# Side-chain changes in a nanobody against a MerR family regulator

This site on a MerR family transcriptional regulator from Burkholderiales posed a mixed chemical problem. Its helices and loops set leucine, valine and isoleucine among acidic residues and arginines, so a binder had to cover nonpolar surface while accommodating both signs of charge. All structures and binding effects described here were computed, and none was measured.

Target sequence: MSTHFYTPPDVLEAQALSLEELARACRMDSHWVIERVSTGILQCDAGCDAQNLSAHTSWRFSTHTVIRARRIADLERIFDADPQLAALTADLMEEVRQLRKQIKA

Starting nanobody: EVQLVESGGGLVQAGESLRLSCAASGSGLSIFFMGWYRQPPGKQREGVAAILSTGSTVYAESVKGRFAISKANAKNTVYLQMNSLRPEDTAVYYCKVIVDGPGYWGQGTQVTVSS

A model of the two together, with the target as the first chain:
Amino acid sequence: MSTHFYTPPDVLEAQALSLEELARACRMDSHWVIERVSTGILQCDAGCDAQNLSAHTSWRFSTHTVIRARRIADLERIFDADPQLAALTADLMEEVRQLRKQIKA
Amino acid sequence: EVQLVESGGGLVQAGESLRLSCAASGSGLSIFFMGWYRQPPGKQREGVAAILSTGSTVYAESVKGRFAISKANAKNTVYLQMNSLRPEDTAVYYCKVIVDGPGYWGQGTQVTVSS
């Protein structure tokens, strides 16, 4: 049964942020973002194919990635959490939010 | 929980201007994205303009140079100044804010541009 509500990202949200804007939105430096992309914790949404990962100026991030990255950053700061644990926790929090919306619908 | 109150819509003649506003209320808001979308009659909703917490703005190509988005941080309010309006700008305009999740939508305000 299809219960997932797929909504394609619109033009405003799909590639909204540069590397520097994402870092600032997370209250982190650009190195933090680069590290989390390099380890697979964060996904670069555009401008970052396999041949050109080192060309950081072309990286673009969606609002969805920003939301997730901000949660990860907060967990790292508040709890001194390992980045992999922070990412797992952020994903679990999102799953709980989605399930709660289904119950209320 | 975020509540959005939109205002400023109405009926205007082509070439005139309108200013939309959207005030976000709720406790502990950390808004990183505030934007305007519109749904023309019989068409899908489309993005118009957005402003990030960093102050950066994004515009749909069809409105660049005519529309200007701005915000008042102390009020958690976003504004859309719509100049040189055209009949094709006729739509229900929706405010969207993103805090932590897929975002919150306003109920919409009608903008009608007659020729």

Numbering runs sequentially along each chain, without an antibody scheme. Each candidate was made from, and compared with, the reference: the best design up to that point, initially the starting nanobody. Changed residues always belong to the binder.

## Ile98 to Val and Gly101 to Ala

Changing Ile98 to Val and Gly101 to Ala, both in CDR3, gave a predicted loss. Ile98 had packed against target Thr63 and Ile67, while Gly101 only grazed the target. Shortening the isoleucine may have loosened that packing, but the candidate could not be placed reliably.

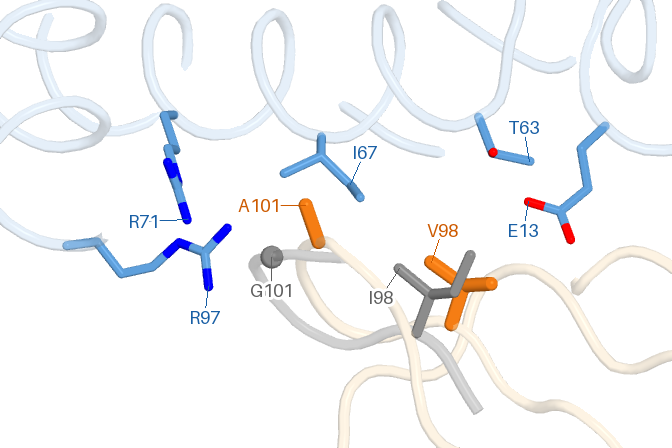
Ile98 to Val and Gly101 to Ala near Thr63, Ile67 and Arg71, with old side chains gray, new ones orange and target residues blue. The close-ups each come from a single predicted structure, whose polar contacts are dashed; the description keeps to bonds found in a majority of the models.

## Ser56 to Met and Asp100 to Glu

A large predicted loss followed Ser56 to Met in CDR2 with Asp100 to Glu in CDR3, and the binding geometry became uncertain. Methionine could not reproduce serine's hydrogen bond to target Glu21, and the longer glutamate may have fitted the salt bridge to target Arg71 poorly.

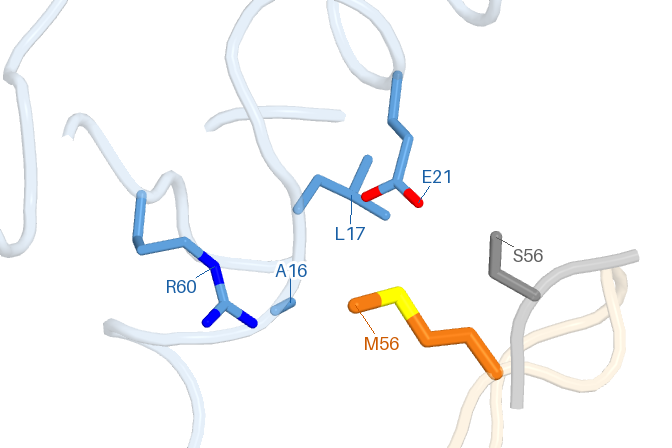
Ser56 to Met beside target Ala16, Leu17 and Glu21.

## Ile98 to Val

Alone, Ile98 to Val produced a large predicted loss, with no dependable model of the complex. Valine is one carbon shorter, suggesting that isoleucine's reach toward target Thr63 and Ile67 mattered. The contacts did not explain why adding Ala101 had made the loss milder.

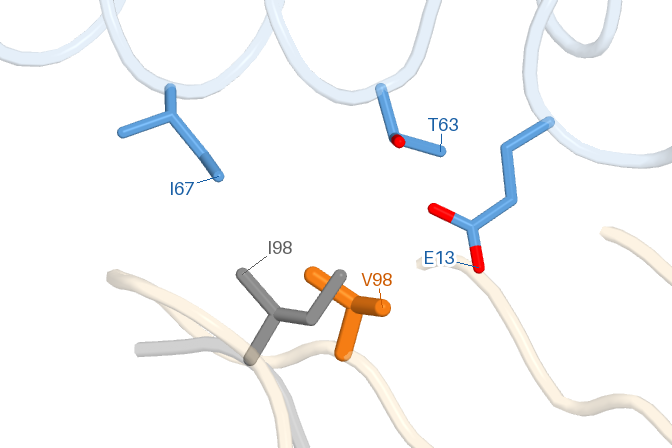
Ile98 to Val near target Glu13, Thr63 and Ile67.

## Phe33 to Ala and Thr54 to Gln

Phe33 to Ala in CDR1 and Thr54 to Gln in CDR2 together incurred a large predicted loss. Alanine removed the ring lying against target Glu13 and Thr63, and glutamine put a longer, flexible chain where threonine had met target Arg24. Either could have contributed, and the new contacts were unresolved.

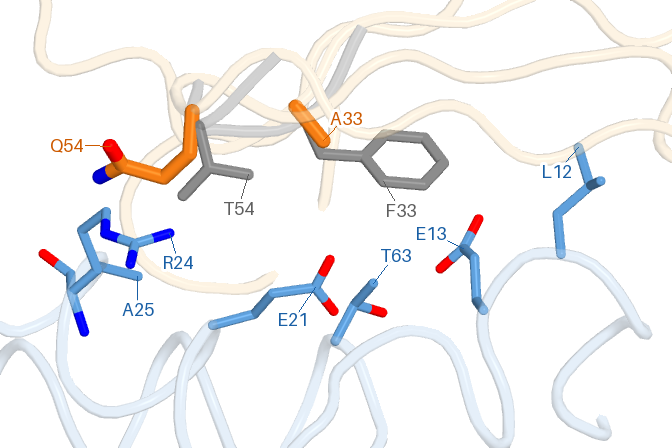
Phe33 to Ala and Thr54 to Gln, overlaid on the reference pose near target Glu13, Arg24 and Thr63.

## Phe32 to Leu and Phe33 to Leu

Changing both Phe32 and Phe33 to Leu brought a large predicted loss and no trustworthy placement. Phe32, in CDR1, had covered target Thr63, Val66, Ile67 and Arg70. Leucine is also nonpolar, so the size or flatness of at least one ring probably mattered.

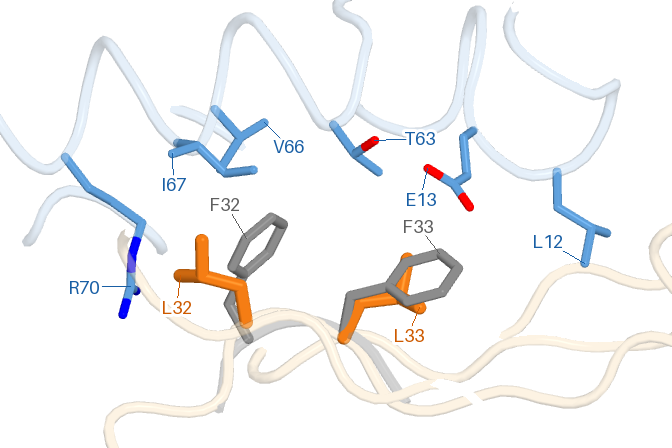
Phe32 to Leu and Phe33 to Leu, overlaid on the reference pose near target Thr63, Val66, Ile67 and Arg70.

## Lys96 to Tyr and Gly101 to Tyr

With Lys96 to Tyr and Gly101 to Tyr in CDR3, the predicted loss was large. Neutral tyrosine could not maintain lysine's salt bridge to target Glu13, and the second ring replaced a flexible glycine. The complex was too uncertain to separate these effects.

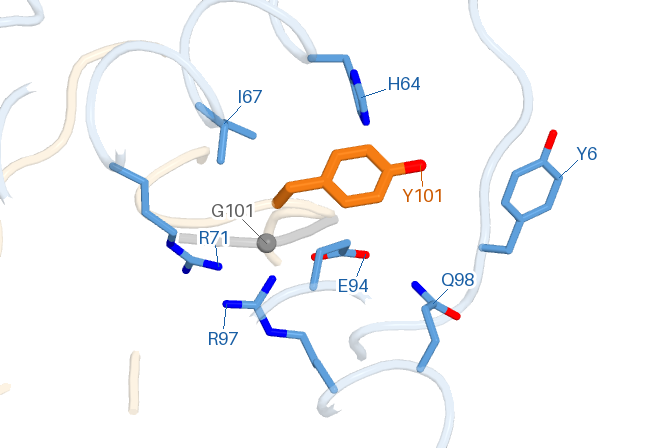
Gly101 to Tyr among target His64, Ile67, Arg71 and Glu94.

## Phe32 to Gly and Leu52 to Lys

Phe32 to Gly, paired with Leu52 to Lys in CDR2, caused a large predicted loss. The first change removed a broadly packed ring, and the second put a charge where leucine had met target Leu17. Both plausibly weakened nonpolar packing, although no reliable arrangement emerged.

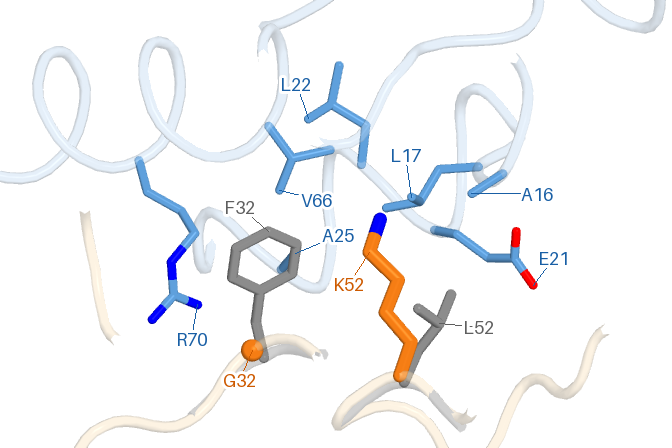
Phe32 to Gly and Leu52 to Lys, overlaid on the reference pose near target Leu17, Val66 and Arg70.

## Ala50 to Val and Thr54 to Tyr

Two CDR2 changes, Ala50 to Val and Thr54 to Tyr, led to a large predicted loss. Ala50 had only brushed target Leu12, and Thr54 had rested against target Arg24. Added bulk may have crowded the loop, but no credible complex was available to show this.

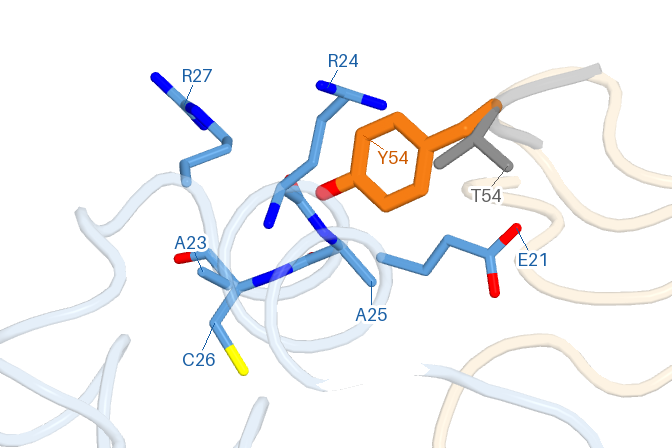
Thr54 to Tyr, overlaid on the reference pose near target Glu21, Arg24 and Arg27.

## Ser30 to Asp and Tyr59 to Phe

Ser30 to Asp in CDR1 and Tyr59 to Phe in CDR2 gave a predicted gain, and this candidate became the reference. Aspartate kept the backbone hydrogen bond to target Arg70 and replaced serine's other hydrogen bond to it with a salt bridge. Position 59 remained marginal to target Leu12. Charge pairing was the likelier explanation, though the changes came together.

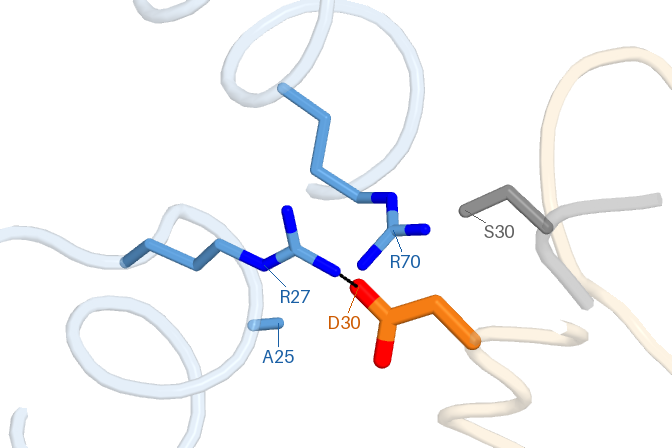
Ser30 to Asp near target Ala25, Arg27 and Arg70.

## Leu52 to Val

Leu52 to Val yielded a predicted gain and was carried forward. Leucine had touched target Leu17 and Glu21, whereas valine packed only against Leu17 in this model, and binder Phe33 newly reached target Ala16. The smaller side chain may have let neighboring residues settle closer.

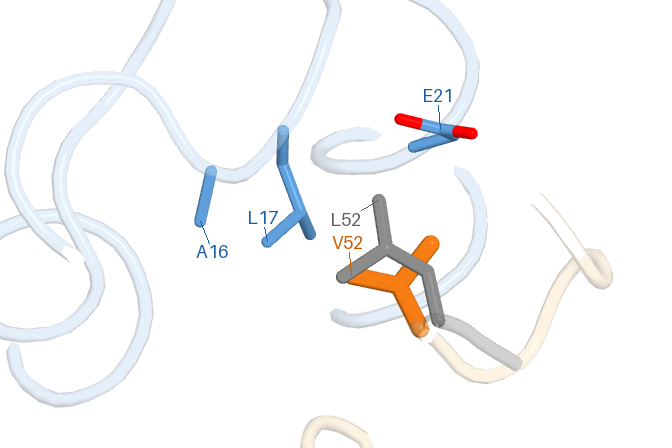
Leu52 to Val beside target Ala16, Leu17 and Glu21.

## Asp100 to Leu

Asp100 to Leu resulted in a large predicted loss, leaving the binder's placement in doubt. In the current reference, Asp100 only skirted target Ile67 and Arg71, so direct contacts did not explain the result. Its charge or its influence on CDR3 shape may have mattered.

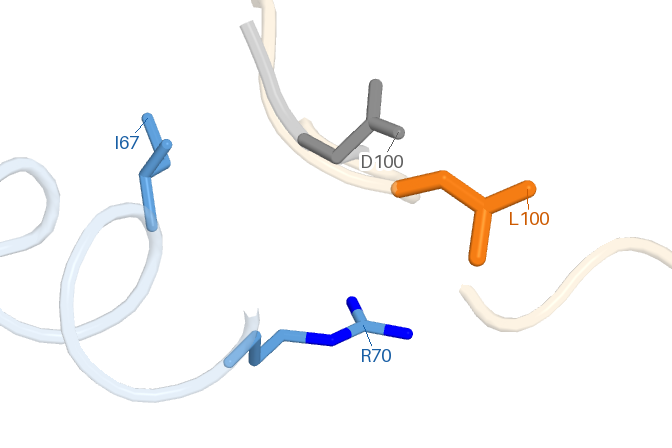
Asp100 to Leu near target Ile67 and Arg70.

## Phe32 to His and Phe33 to Val

For Phe32 to His with Phe33 to Val, the outcome was a large predicted loss. Phe32 now also reached target Leu17, and Phe33 spanned target Leu12, Glu13, Ala16 and Thr63. A more polar ring and a short branched chain probably covered this surface poorly, though their contacts could not be established.

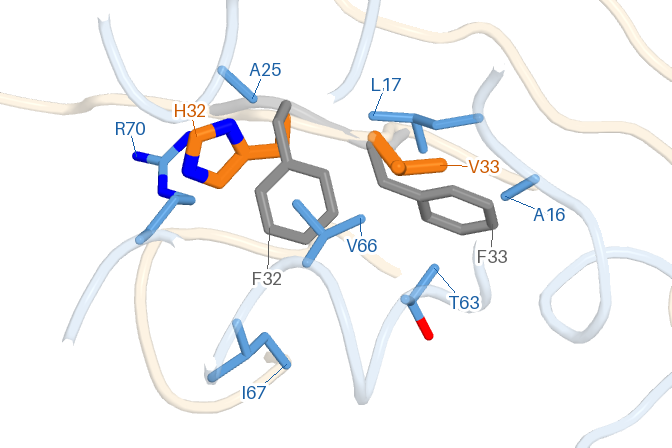
Phe32 to His and Phe33 to Val, overlaid on the reference pose near target Ala16, Leu17, Thr63 and Val66.

## Asp30 to Ser and Val52 to Leu

Asp30 to Ser and Val52 to Leu, both returns to starting residues, produced a large predicted loss. Asp30 had formed salt bridges with target Arg27 and Arg70, whereas serine scarcely reached Arg70. Leucine added contact with target Ala16 alongside Leu17. Phe59 remained, so it did not sustain the earlier gains alone.

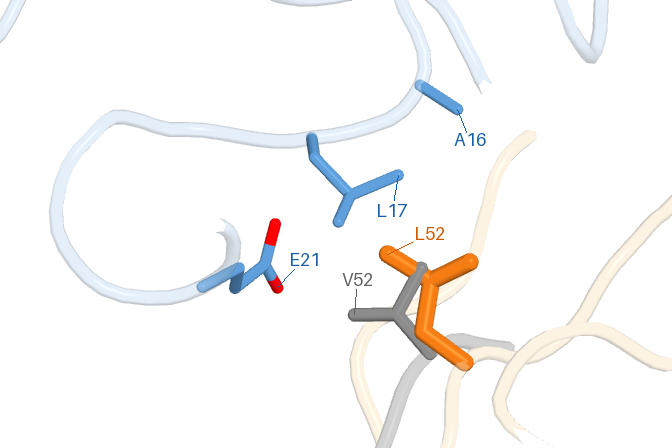
Val52 to Leu beside target Ala16, Leu17 and Glu21.

## Phe33 to Tyr and Gly101 to Arg

A predicted gain came from Phe33 to Tyr with Gly101 to Arg, making this candidate the reference. Tyrosine preserved aromatic packing against target Glu13, Ala16 and Thr63 but no longer met Leu12. Arginine, like glycine, just grazed target Ile67. These contacts neither explained the gain nor assigned it to one change.

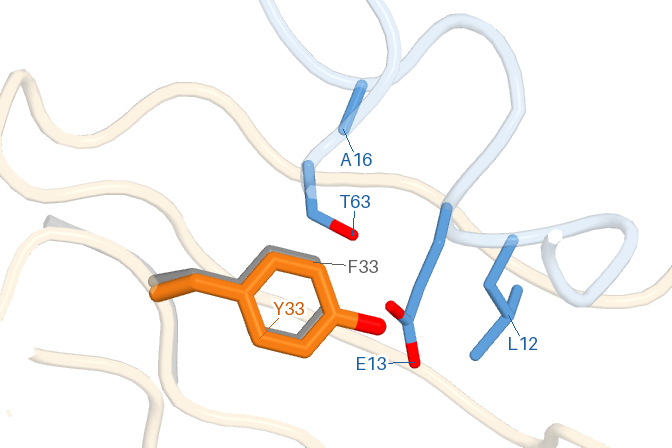
Phe33 to Tyr among target Leu12, Glu13, Ala16 and Thr63.

## Asp30 to Tyr

Asp30 to Tyr caused a large predicted loss. Tyrosine lay against target Arg24 and Ala25, giving up the salt bridges to Arg27 and Arg70 and the backbone hydrogen bond to Arg70. This packing, even with binder Val52 now touching target Ala16, apparently could not replace the polar network.

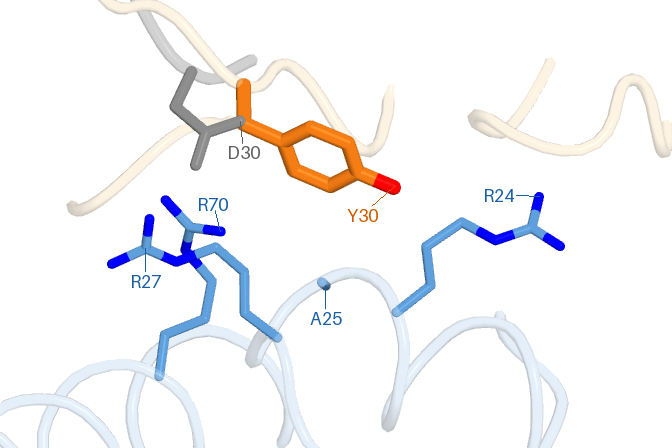
Asp30 to Tyr near target Arg24, Ala25, Arg27 and Arg70.

## Thr54 to Ile and Arg101 to Tyr

Thr54 to Ile and Arg101 to Tyr together showed a predicted loss. Isoleucine packed against target Glu20, Glu21 and Arg24 but lacked threonine's hydrogen bond to Glu21. Tyrosine spread over target His64, Ile67, Arg71 and Glu94. Covering charged groups while removing a hydrogen bond may have outweighed the wider contact.

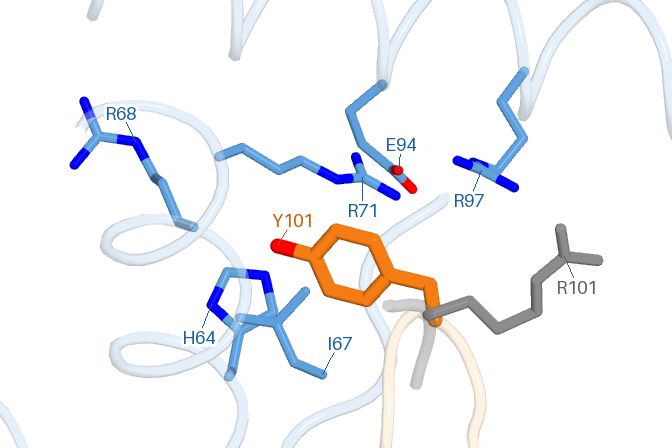
Arg101 to Tyr among target His64, Ile67, Arg71 and Glu94.

## Phe32 to Met

The predicted loss from Phe32 to Met was large. Methionine retained target Leu17, Val66 and Arg70 but lost Thr63 and Ile67, despite added packing by binder Tyr37, Ala50 and Thr54. This single change suggested that a flexible chain could not cover the patch as the ring had.

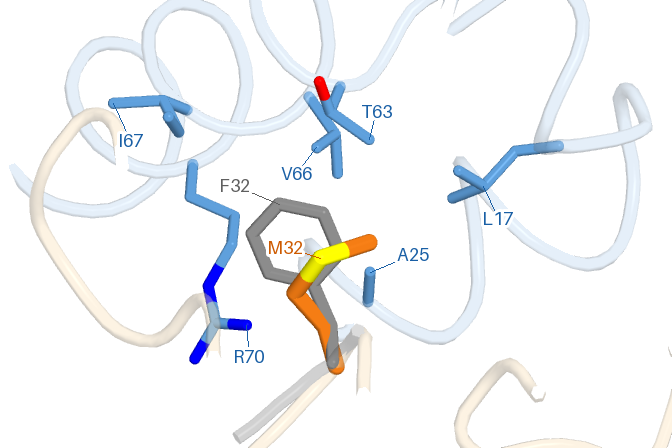
Phe32 to Met among target Leu17, Thr63, Val66, Ile67 and Arg70.

## Phe59 to Leu and Asp100 to Pro

Phe59 to Leu with Asp100 to Pro gave a large predicted loss and an unresolved complex. The original residues had only skimmed target Leu12 and Ile67, respectively, so contacts offered little explanation. Proline may have distorted CDR3, but its effect was not isolated.

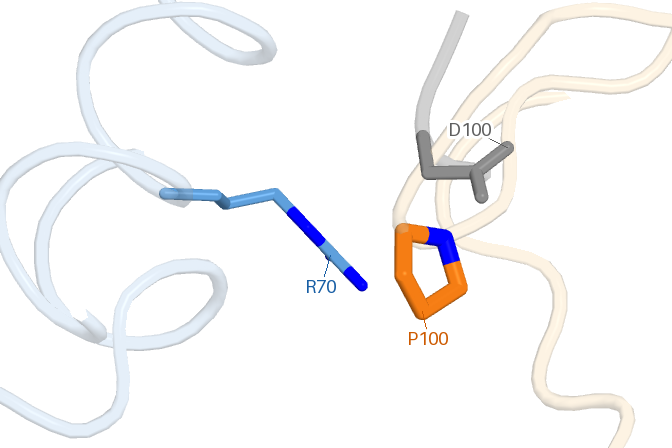
Asp100 to Pro, overlaid on the reference pose near target Arg70.

## What the predictions favored

The best design carried Ser30 to Asp, Phe33 to Tyr, Leu52 to Val, Tyr59 to Phe and Gly101 to Arg. It showed a large predicted gain over the start, with moderate confidence in its modelled interface.

Final nanobody: EVQLVESGGGLVQAGESLRLSCAASGSGLDIFYMGWYRQPPGKQREGVAAIVSTGSTVFAESVKGRFAISKANAKNTVYLQMNSLRPEDTAVYYCKVIVDRPGYWGQGTQVTVSS

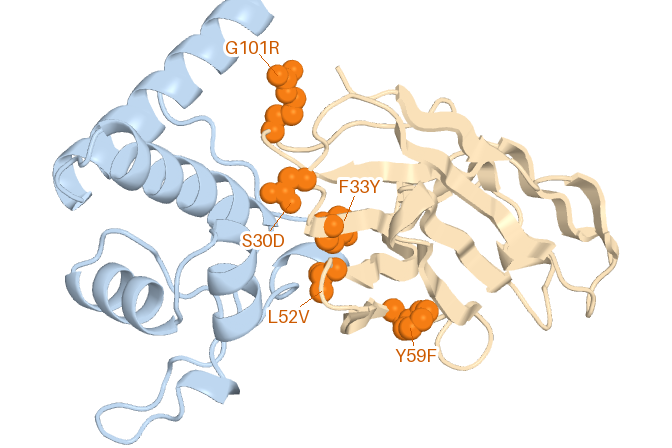
The final complex, with the target pale blue, the binder pale orange and side chains differing from the start as orange spheres.

The predictions favored a nonpolar center: phenylalanine at binder position 32 across target Leu17, Thr63, Val66, Ile67 and Arg70, an aromatic ring at 33, and isoleucine at 98 against target Thr63 and Ile67. At 52, compact valine suited target Leu17 better than leucine.

Around that center, they favored an acidic residue at 30, facing target Arg27 and Arg70. Binder Lys96 and framework Tyr37 engaged target Glu13, Thr54 and Ser56 hydrogen-bonded to target Glu21, and Tyr37 and Val58 covered target Leu12, although none of these binder residues was changed alone.

The predictions argued against shrinking the side chains at 32, 33 or 98, trading polar partners for bulk, and replacing Asp100, however sparse its contacts.